# Antibody variants against a bacterial PTS EIIB type-2 domain

Target, a bacterial PTS EIIB type-2 domain-containing protein: MTFLVSCANGAGTSLMMKLTLEKVIKRNNIQCSKVHHCSLSEGKGQAKMFDVTLCPLAFIKEFNQAIEAGKIVIGLKNPISDKEMEERLKENGII

Starting antibody Fv: VH: EVQLVESGGGLVQPGGSLRLSCAASGFDISDHEMNWVRQAPGKGLEWVGQIRNKLRSSTTHYAESVKGRFTISRDDSKNSLYLQMNSLKTEDTAVYYCARGLERSSIKFYWGQGTTVTVSS VL: DIVMTQTPLSLSVTPGQPASISCKSSQSLVNYLGVNALNWVLQKPGQSPQRLIYEASKRDSGVPDRFSGSGSGTDFTLKISRVEAEDVGVYYCMQSKKLITFGQGTKLEIK

Folding the sequences together gives this model.
């Protein structure tokens, strides 16, 4: 399973989201081959190439092409909350 | 072009079993949430249940009226959706449709033509 | 479960006149994405259902602009600005916030 983490700048916040997600992946024994982080502008084009995309909730509509392709897109109110990440992953049948 | 074709309907006695099929073409059925919806004679539409896509572990959900009696499954190699109906009741008499795109606003909405199940003594 | 209530259940309209159908839900249909998960579906006589409106107000592909949806939260309306003979059928509101639930349907007839 491949993951994309996308945030407005692709810098500090997207890296923190990636590190938080990697902790959640290890804690839940999720089968993961790749976690990539990028800016929102890069993520909009790349999301259809990943199984699961995580982004801030405010930007989720930017990923409609990936949703139409059958991919999972998760919007987060608190992008660095491991608790929220686990809840959203469980709701989507990943955990 | 997307098509959904239901089959397997018929006449069955109360307490009996029947298996419905939905053959999909024009898309990969494992990429989509798929639903069964029924319509009793002269009545409105009633949601029966769903199977989620493969990325969501193909989990299933059912209406309370059918839970424990009906089972939804998918065969990706045949690009087909199934509804196993056990312990049938007269109130299960309906036209049964398979449908794609009910849950996602960005996905086009497709229905089959329906197959008729009649449960009668 | 989310209960969907439509009014009226039957509507008879002179061709060229407007029609309006109300749908109320027992719970807010605003999902965690901030979107109203409310759809309008038409079943014409002898046909399978087809979607007209999604996200409360967005027309599906190929749907004439005489159809418009409005509302949010728990109260929703479908309007047909000028009814045509081809609009005859049963209209359902359908929620997609928590699984799927249909309203009872509104039968539209030409008088």
């Amino acid at each position: 399973m491949t993951f994309l983490v996308s945030c407005a700048n692709g810098a500090g916040t997207s890296l923190m989201m990636k590190l938080t997600l990697e902790k959640v992946i290890k804690r839940n024994n999720i089968q993961c081959s790749k976690v990539h982080h990028c800016s929102l502008s890069e993520g909009k084009g790349q999301a259809k190439m990943f199984d699961v995309t995580l982004c801030p909730l405010a930007f989720i509509k930017e990923f409609n092409q990936a949703i139409e392709a059958g991919k999972i897109v998760i919007g987060l109110k608190n992008p660095i909350s491991d608790k929220e990440m686990e809840e959203r992953l469980k709701e989507n049948g990943i955990i | 072009e997307v098509q959904l074709v239901e089959s397997g309907g018929g006449l069955v006695q109360p307490g009996g079993s029947l298996r419905l099929s939905c053959a999909a073409s024009g898309f990969d059925i494992s990429d989509h949430e798929m639903n069964w919806v029924r319509q009793a004679p002269g009545k409105g539409l009633e949601w029966v249940g769903q199977i989620r896509n493969k990325l969501r572990s193909s989990t299933t959900h059912y209406a309370e009226s059918v839970k424990g009696r009906f089972t939804i499954s998918r065969d990706d190699s045949k690009n087909s959706l199934y509804l196993q109906m056990n312990s049938l009741k007269t109130e299960d008499t309906a036209v049964y449709y398979c449908a794609r795109g009910l849950e996602r606003s960005s996905i086009k909405f497709y229905w089959g033509q329906g197959t008729t199940v009649t449960v009668s003594s | 479960d989310i209960v969907m209530t439509q009014t009226p259940l039957s509507l008879s309209v002179t061709p060229g006149q407007p029609a309006s159908i109300s749908c109320k839900s027992s719970q807010s249909l605003v999902n965690y994405l901030g979107v109203n998960a409310l759809n309008w579906v038409l079943q014409k006589p002898g046909q399978s259902p087809q979607r007209l409106i999604y996200e409360a107000s967005k027309r599906d592909s190929g749907v004439p602009d005489r159809f418009s949806g409005s509302g949010s939260g728990t109260d929703f309306t479908l309007k047909i600005s000028r009814v045509e003979a081809e609009d005859v059928g049963v209209y359902y509101c359908m929620q997609s916030k928590k699984l799927i639930t249909f309203g009872q349907g509104t039968k539209l007839e030409i008088k």

The prefixes H: and L: mark the antibody's heavy and light chains, and residues without a prefix belong to the target. Numbering runs sequentially along each chain.

In the starting complex, CDR-H2 lay against strand residue I72, loop residues D51, G70 and K71, and the end of a helix at E91, N92 and the following G93. CDR-H3 reached helical E68, while CDR-L1 rested on I60 and R88, also in helices.

All structures and effects here came from computed models and their comparison, and none was measured. Each mutant was judged against the parent sequence, meaning the best design up to that point.

## 1. H:D31H

H:D31H was predicted to be neutral, and the parent sequence was retained. In CDR-H1, the aspartate had only grazed G70, whereas histidine packed against A69 and G70 and hydrogen-bonded to the A69 backbone. These added contacts brought no evident advantage.

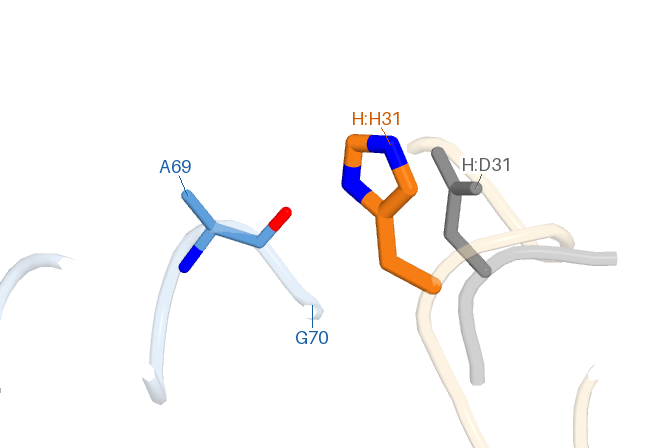
H:D31H beside A69 and G70, with the old side chain in gray, the new one in orange and target residues in blue. These views use one predicted model apiece and draw its polar contacts as dashes; a bond that most other predictions lack is treated as absent in the text.

## 2. H:R104N

H:R104N was expected to help and was carried forward. Both side chains only brushed I67, but nearby in CDR-H3, H:S106 gained a hydrogen bond to N64. The benefit may have been indirect, with the shorter, uncharged residue letting the loop settle differently.

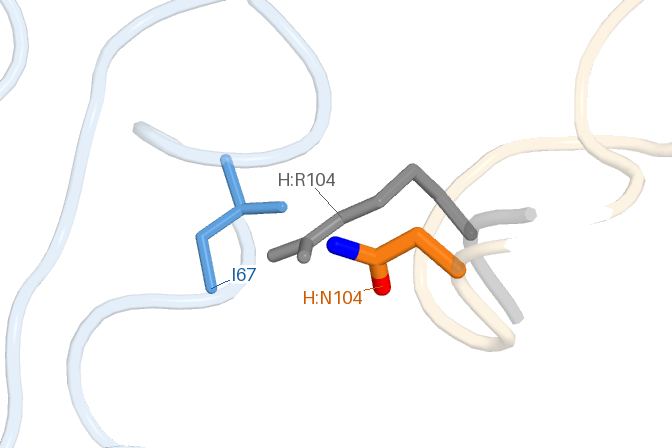
H:R104N with target residue I67.

## 3. H:R56N

With H:R56N, the antibody was far less likely to bind, by the model. This CDR-H2 arginine had lain against I72 and N92 and hydrogen-bonded to N92, and the mutant could not be placed reliably on the target. Asparagine can also donate hydrogen bonds, but probably lacked the reach and packing surface needed here.

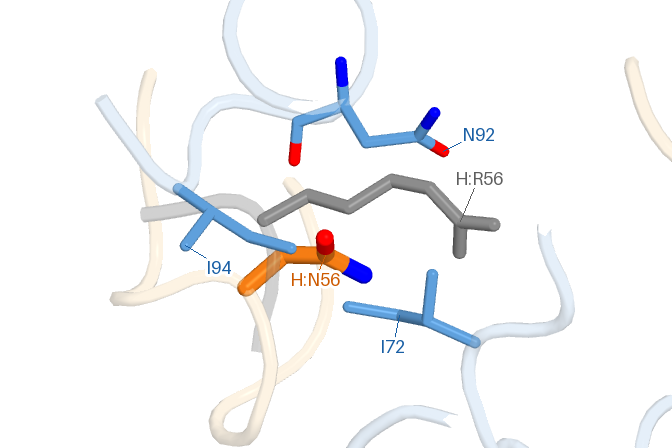
H:R56N with target residues I72, N92 and I94.

## 4. H:R52Y

H:R52Y was predicted to be strongly deleterious. The arginine, also in CDR-H2, had hydrogen-bonded to the E91 backbone and rested on N92, while tyrosine left the binding geometry uncertain. Exposed carbonyls near a helix end suit a flexible, positively charged donor, which a rigid phenol presumably could not replace.

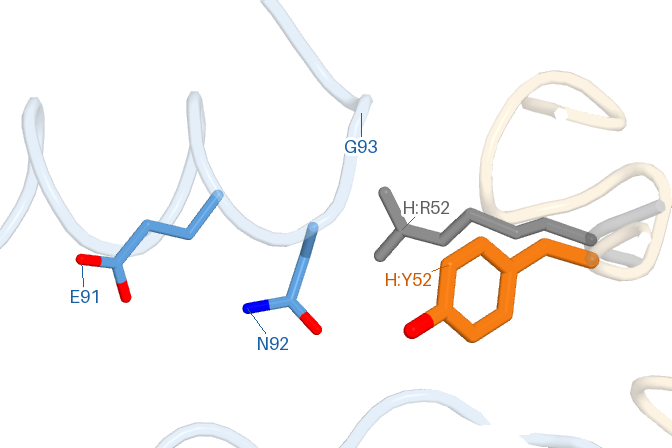
H:R52Y near E91, N92 and G93.

## 5. H:S57L

The modelled interaction got weaker with H:S57L. Serine's hydrogen bond to the G93 backbone gave way to a glancing contact, and L:Y32 lost its packing against L57. Leucine has no side-chain donor or acceptor, so this part of CDR-H2 seemed better served by a small polar residue.

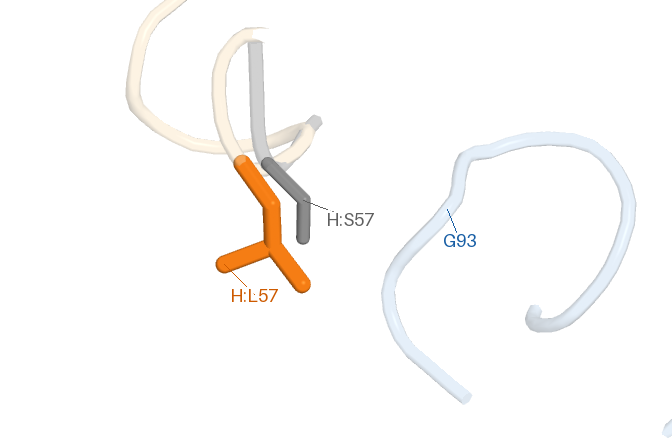
H:S57L beside G93.

## 6. L:Y32T

L:Y32T was predicted to destabilize the complex. The CDR-L1 tyrosine had touched both L57 and R88, but threonine kept only R88, probably because it was too short to span the two. The hydrogen bond from H:S106 to N64 and a salt bridge from L:E55 to K61 also disappeared.

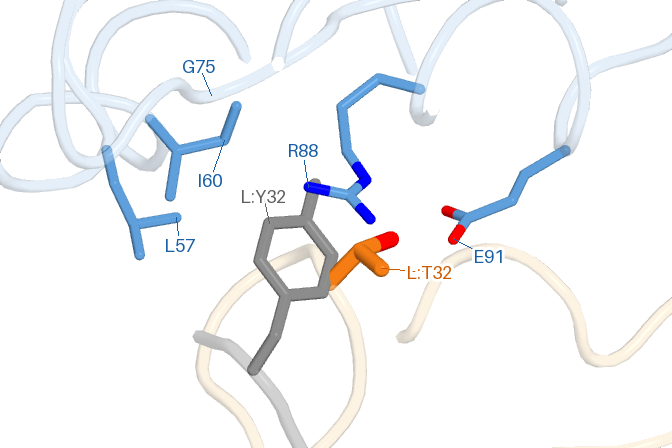
L:Y32T among L57, I60, G75, R88 and E91.

## 7. L:Y32I

L:Y32I was expected to hurt. Isoleucine gave up the packing against L57 and R88 and merely skimmed L57 and K77, while H:N53 lost its hydrogen bond to the G70 backbone. With both a polar and a nonpolar branched residue falling short, the position appeared to favor tyrosine's long, flat side chain.

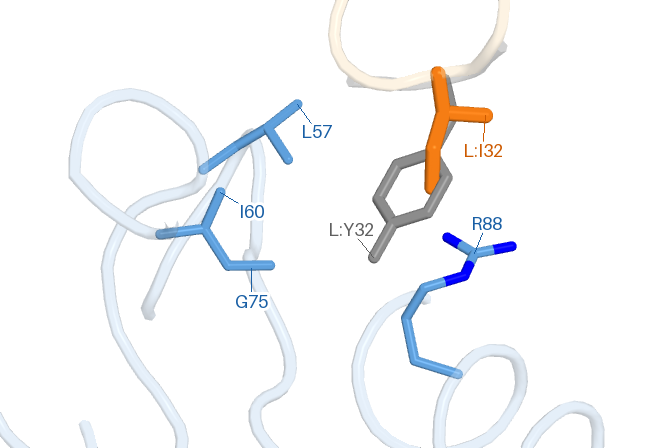
L:Y32I among L57, I60, G75 and R88.

## 8. L:E55A

L:E55A made the modelled interaction much weaker. The CDR-L2 glutamate had formed a salt bridge with K61, and with alanine no dependable arrangement of the complex emerged. Removing the lysine's charge partner was a plausible cause, though other mutants lost this bridge at less cost.

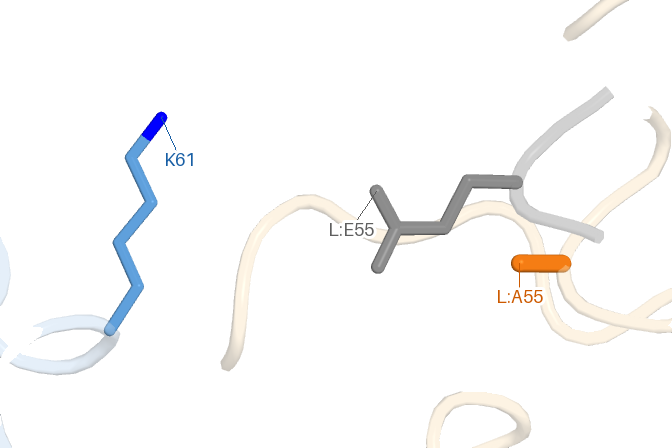
L:E55A with target residue K61.

## 9. H:E103Y

H:E103Y was predicted to be deleterious. Neither residue made a lasting contact with the target, yet H:I107 lost its packing against I67 and the L:E55 bridge to K61 broke. The bulky ring or the missing charge may have shifted CDR-H3, but the contacts did not show how.

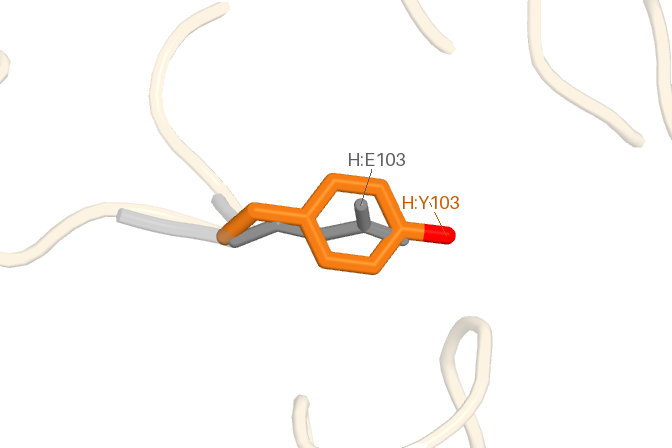
H:E103Y, with no target residue close enough to be drawn.

## 10. H:L55N

H:L55N was expected to hurt badly. This CDR-H2 leucine had nestled against D51, K71 and I72, and the mutant had no well-defined placement. I72 and the aliphatic stem of K71 offer nonpolar surface, which a polar amide would probably cover poorly.

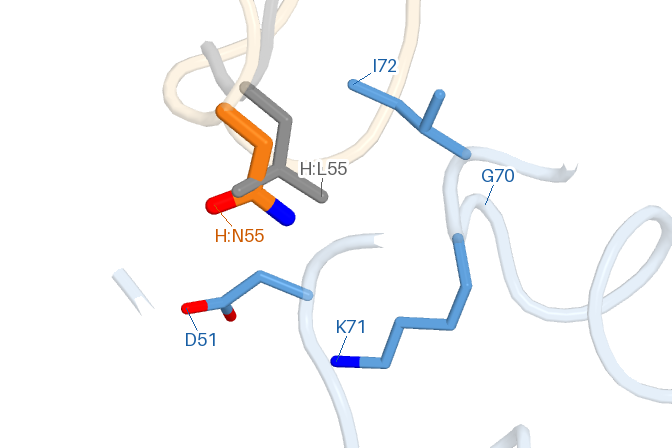
H:L55N near D51, G70, K71 and I72.

## 11. H:S106V

H:S106V was predicted to stabilize the complex and joined the parent sequence. Serine had hydrogen-bonded to N64 and touched I67, whereas valine packed across N64, I67 and E68. Covering this helical face with a branched, nonpolar side chain apparently counted for more than the hydrogen bond.

The gain came despite the loss of three light-chain interactions: L:Y32 with L57, L:L33 with I60, and the L:E55 bridge to K61. The bridge alone was therefore unlikely to explain the large cost of L:E55A.

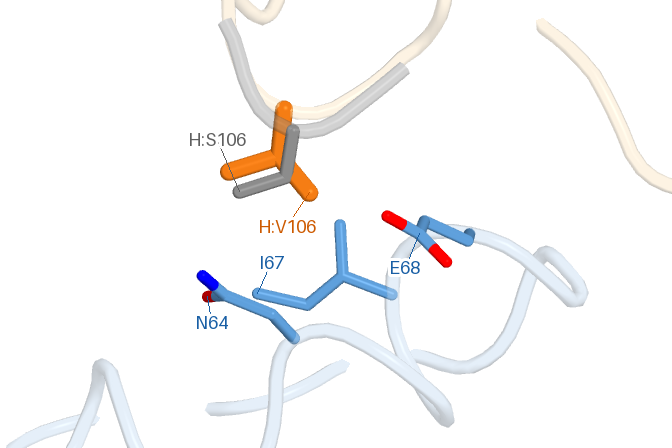
H:S106V beside N64, I67 and E68.

## 12. H:R52Y and H:I107W

Together, H:R52Y and H:I107W left the antibody much less likely to bind, by the model. H:Y52 lost the bond to the E91 backbone and found no stable replacement. H:W107 kept isoleucine's contact with I67 and added E68, and H:D31 came to rest on G70, but H:V106 lost N64. The earlier result for H:R52Y made it the likelier cause, although the tryptophan's own effect was not isolated.

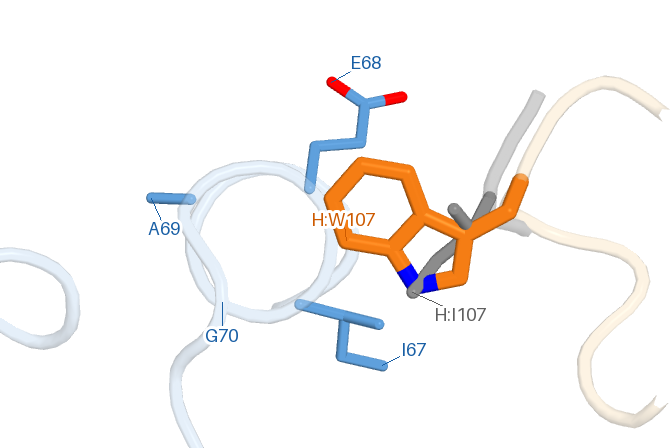
H:I107W with I67, E68, A69 and G70.

## 13. H:L55K

H:L55K was predicted to destabilize the complex severely. Leucine's packing against D51, K71 and I72 gave way to a complex with no trustworthy orientation. Lysine could in principle pair with D51, but would also bring positive charge toward K71. As with asparagine, the simplest reading was that this patch preferred a hydrophobic side chain.

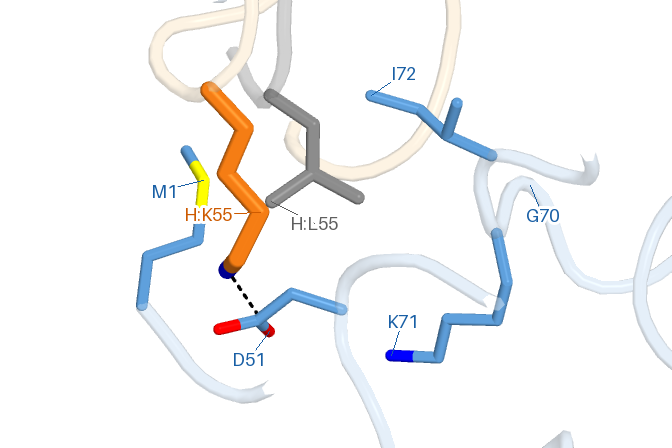
H:L55K near M1, D51, G70, K71 and I72.

## 14. L:L33Y and L:K58I

With L:L33Y and L:K58I, the modelled interaction got stronger, and both were kept. In CDR-L1, leucine had by now only brushed L57 and I60, while the larger tyrosine packed against both. In CDR-L2, isoleucine made no persistent contact but removed a positive charge close to K61. Better hydrophobic coverage, reduced repulsion or both could have produced the gain.

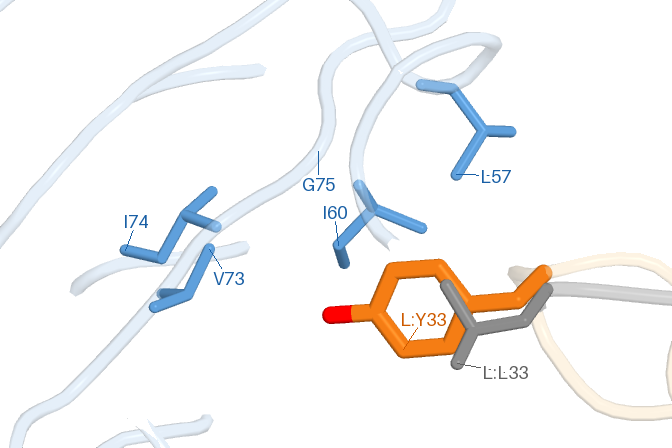
L:L33Y with L57, I60, V73, I74 and G75.

## 15. H:V106G and H:K108T

The combination of H:V106G and H:K108T was predicted to be highly deleterious. Glycine abandoned valine's packing across N64, I67 and E68, while neither H:K108 nor H:T108 engaged the target consistently. L:Y32 also lost a hydrogen bond to the G75 backbone. New packing of H:N104 against I67 and a restored L:E55 bridge to K61 did not compensate.

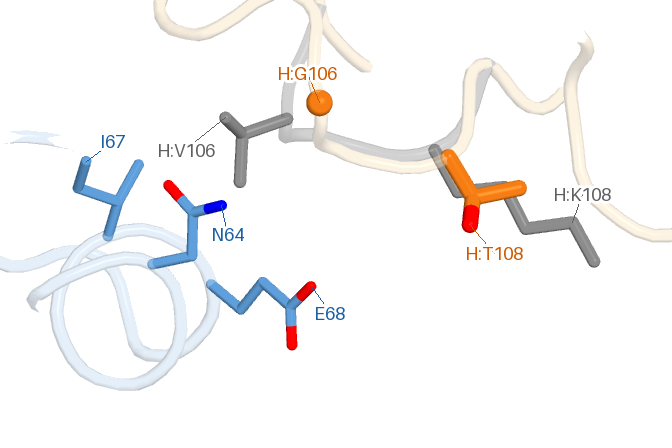
H:V106G and H:K108T with N64, I67 and E68.

## 16. H:V106G

On its own, H:V106G was expected to hurt greatly. The contacts with N64, I67 and E68 again vanished, although L:Y32 regained L57. Glycine was thus sufficient for a large predicted loss without H:K108T. The order of valine, then serine, then glycine suggested that what mattered was how much of the helix the side chain covered.

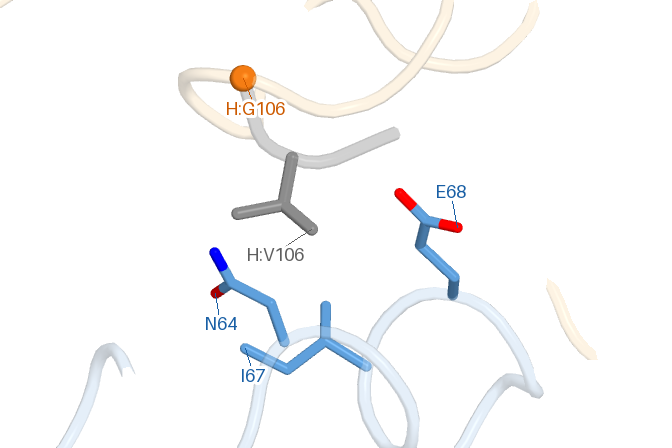
H:V106G beside N64, I67 and E68.

## 17. H:N53S

H:N53S was predicted to be beneficial and was adopted. The asparagine had hydrogen-bonded to the G70 backbone, whereas serine had no sustained target contact, so the contacts did not explain the gain. A smaller residue may simply have fitted CDR-H2 more comfortably.

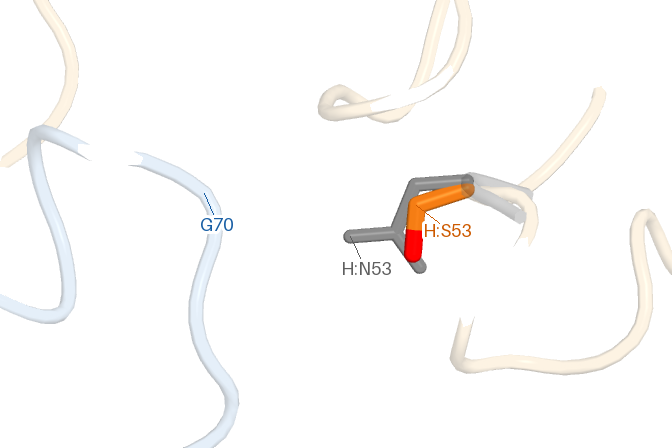
H:N53S with target residue G70.

## The best design and what the target wants

The best design carried H:N53S, H:R104N, H:S106V, L:L33Y and L:K58I. By the model, it was far more likely to bind than the starting antibody, and its interface was predicted with confidence.

Final sequence: VH: EVQLVESGGGLVQPGGSLRLSCAASGFDISDHEMNWVRQAPGKGLEWVGQIRSKLRSSTTHYAESVKGRFTISRDDSKNSLYLQMNSLKTEDTAVYYCARGLENSVIKFYWGQGTTVTVSS VL: DIVMTQTPLSLSVTPGQPASISCKSSQSLVNYYGVNALNWVLQKPGQSPQRLIYEASIRDSGVPDRFSGSGSGTDFTLKISRVEAEDVGVYYCMQSKKLITFGQGTKLEIK

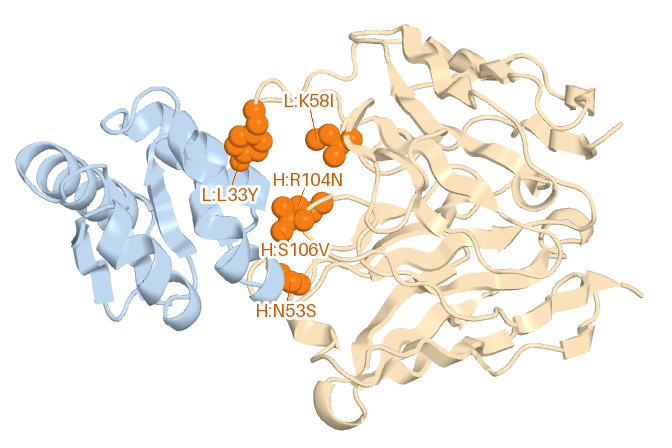
The whole final complex, with the target in pale blue, the antibody in pale orange and side chains that differ from the start as orange spheres.

In CDR-H2, the predictions favored hydrophobic H:L55 against D51, K71 and I72, flanked by two long hydrogen-bond donors, H:R52 to the E91 backbone and H:R56 to N92. Small, polar H:S57 suited the G93 backbone. In CDR-H3, they favored branched, nonpolar H:V106 across N64, I67 and E68, with H:I107 packing alongside. Shorter residues were preferred at H:53 and H:104, where direct contact was slight or absent in the best design.

On the light chain, the predictions favored aromatic CDR-L1 residues. In the final complex, L:Y32 packed against K77, E84 and R88 and hydrogen-bonded to E84 and the backbones of G75 and K77. L:Y33 covered L57 and I60, though it was tested only together with uncharged L:I58. Glutamate was preferred to alanine at L:55, even though its salt bridge did not persist.

The changes to avoid, by these predictions, were polar or charged residues at H:55, replacement of H:R52 or H:R56, leucine at H:57, tyrosine at H:103, glycine at H:106 and smaller branched residues at L:32. An extra hydrogen bond was not in itself a sign of a better design.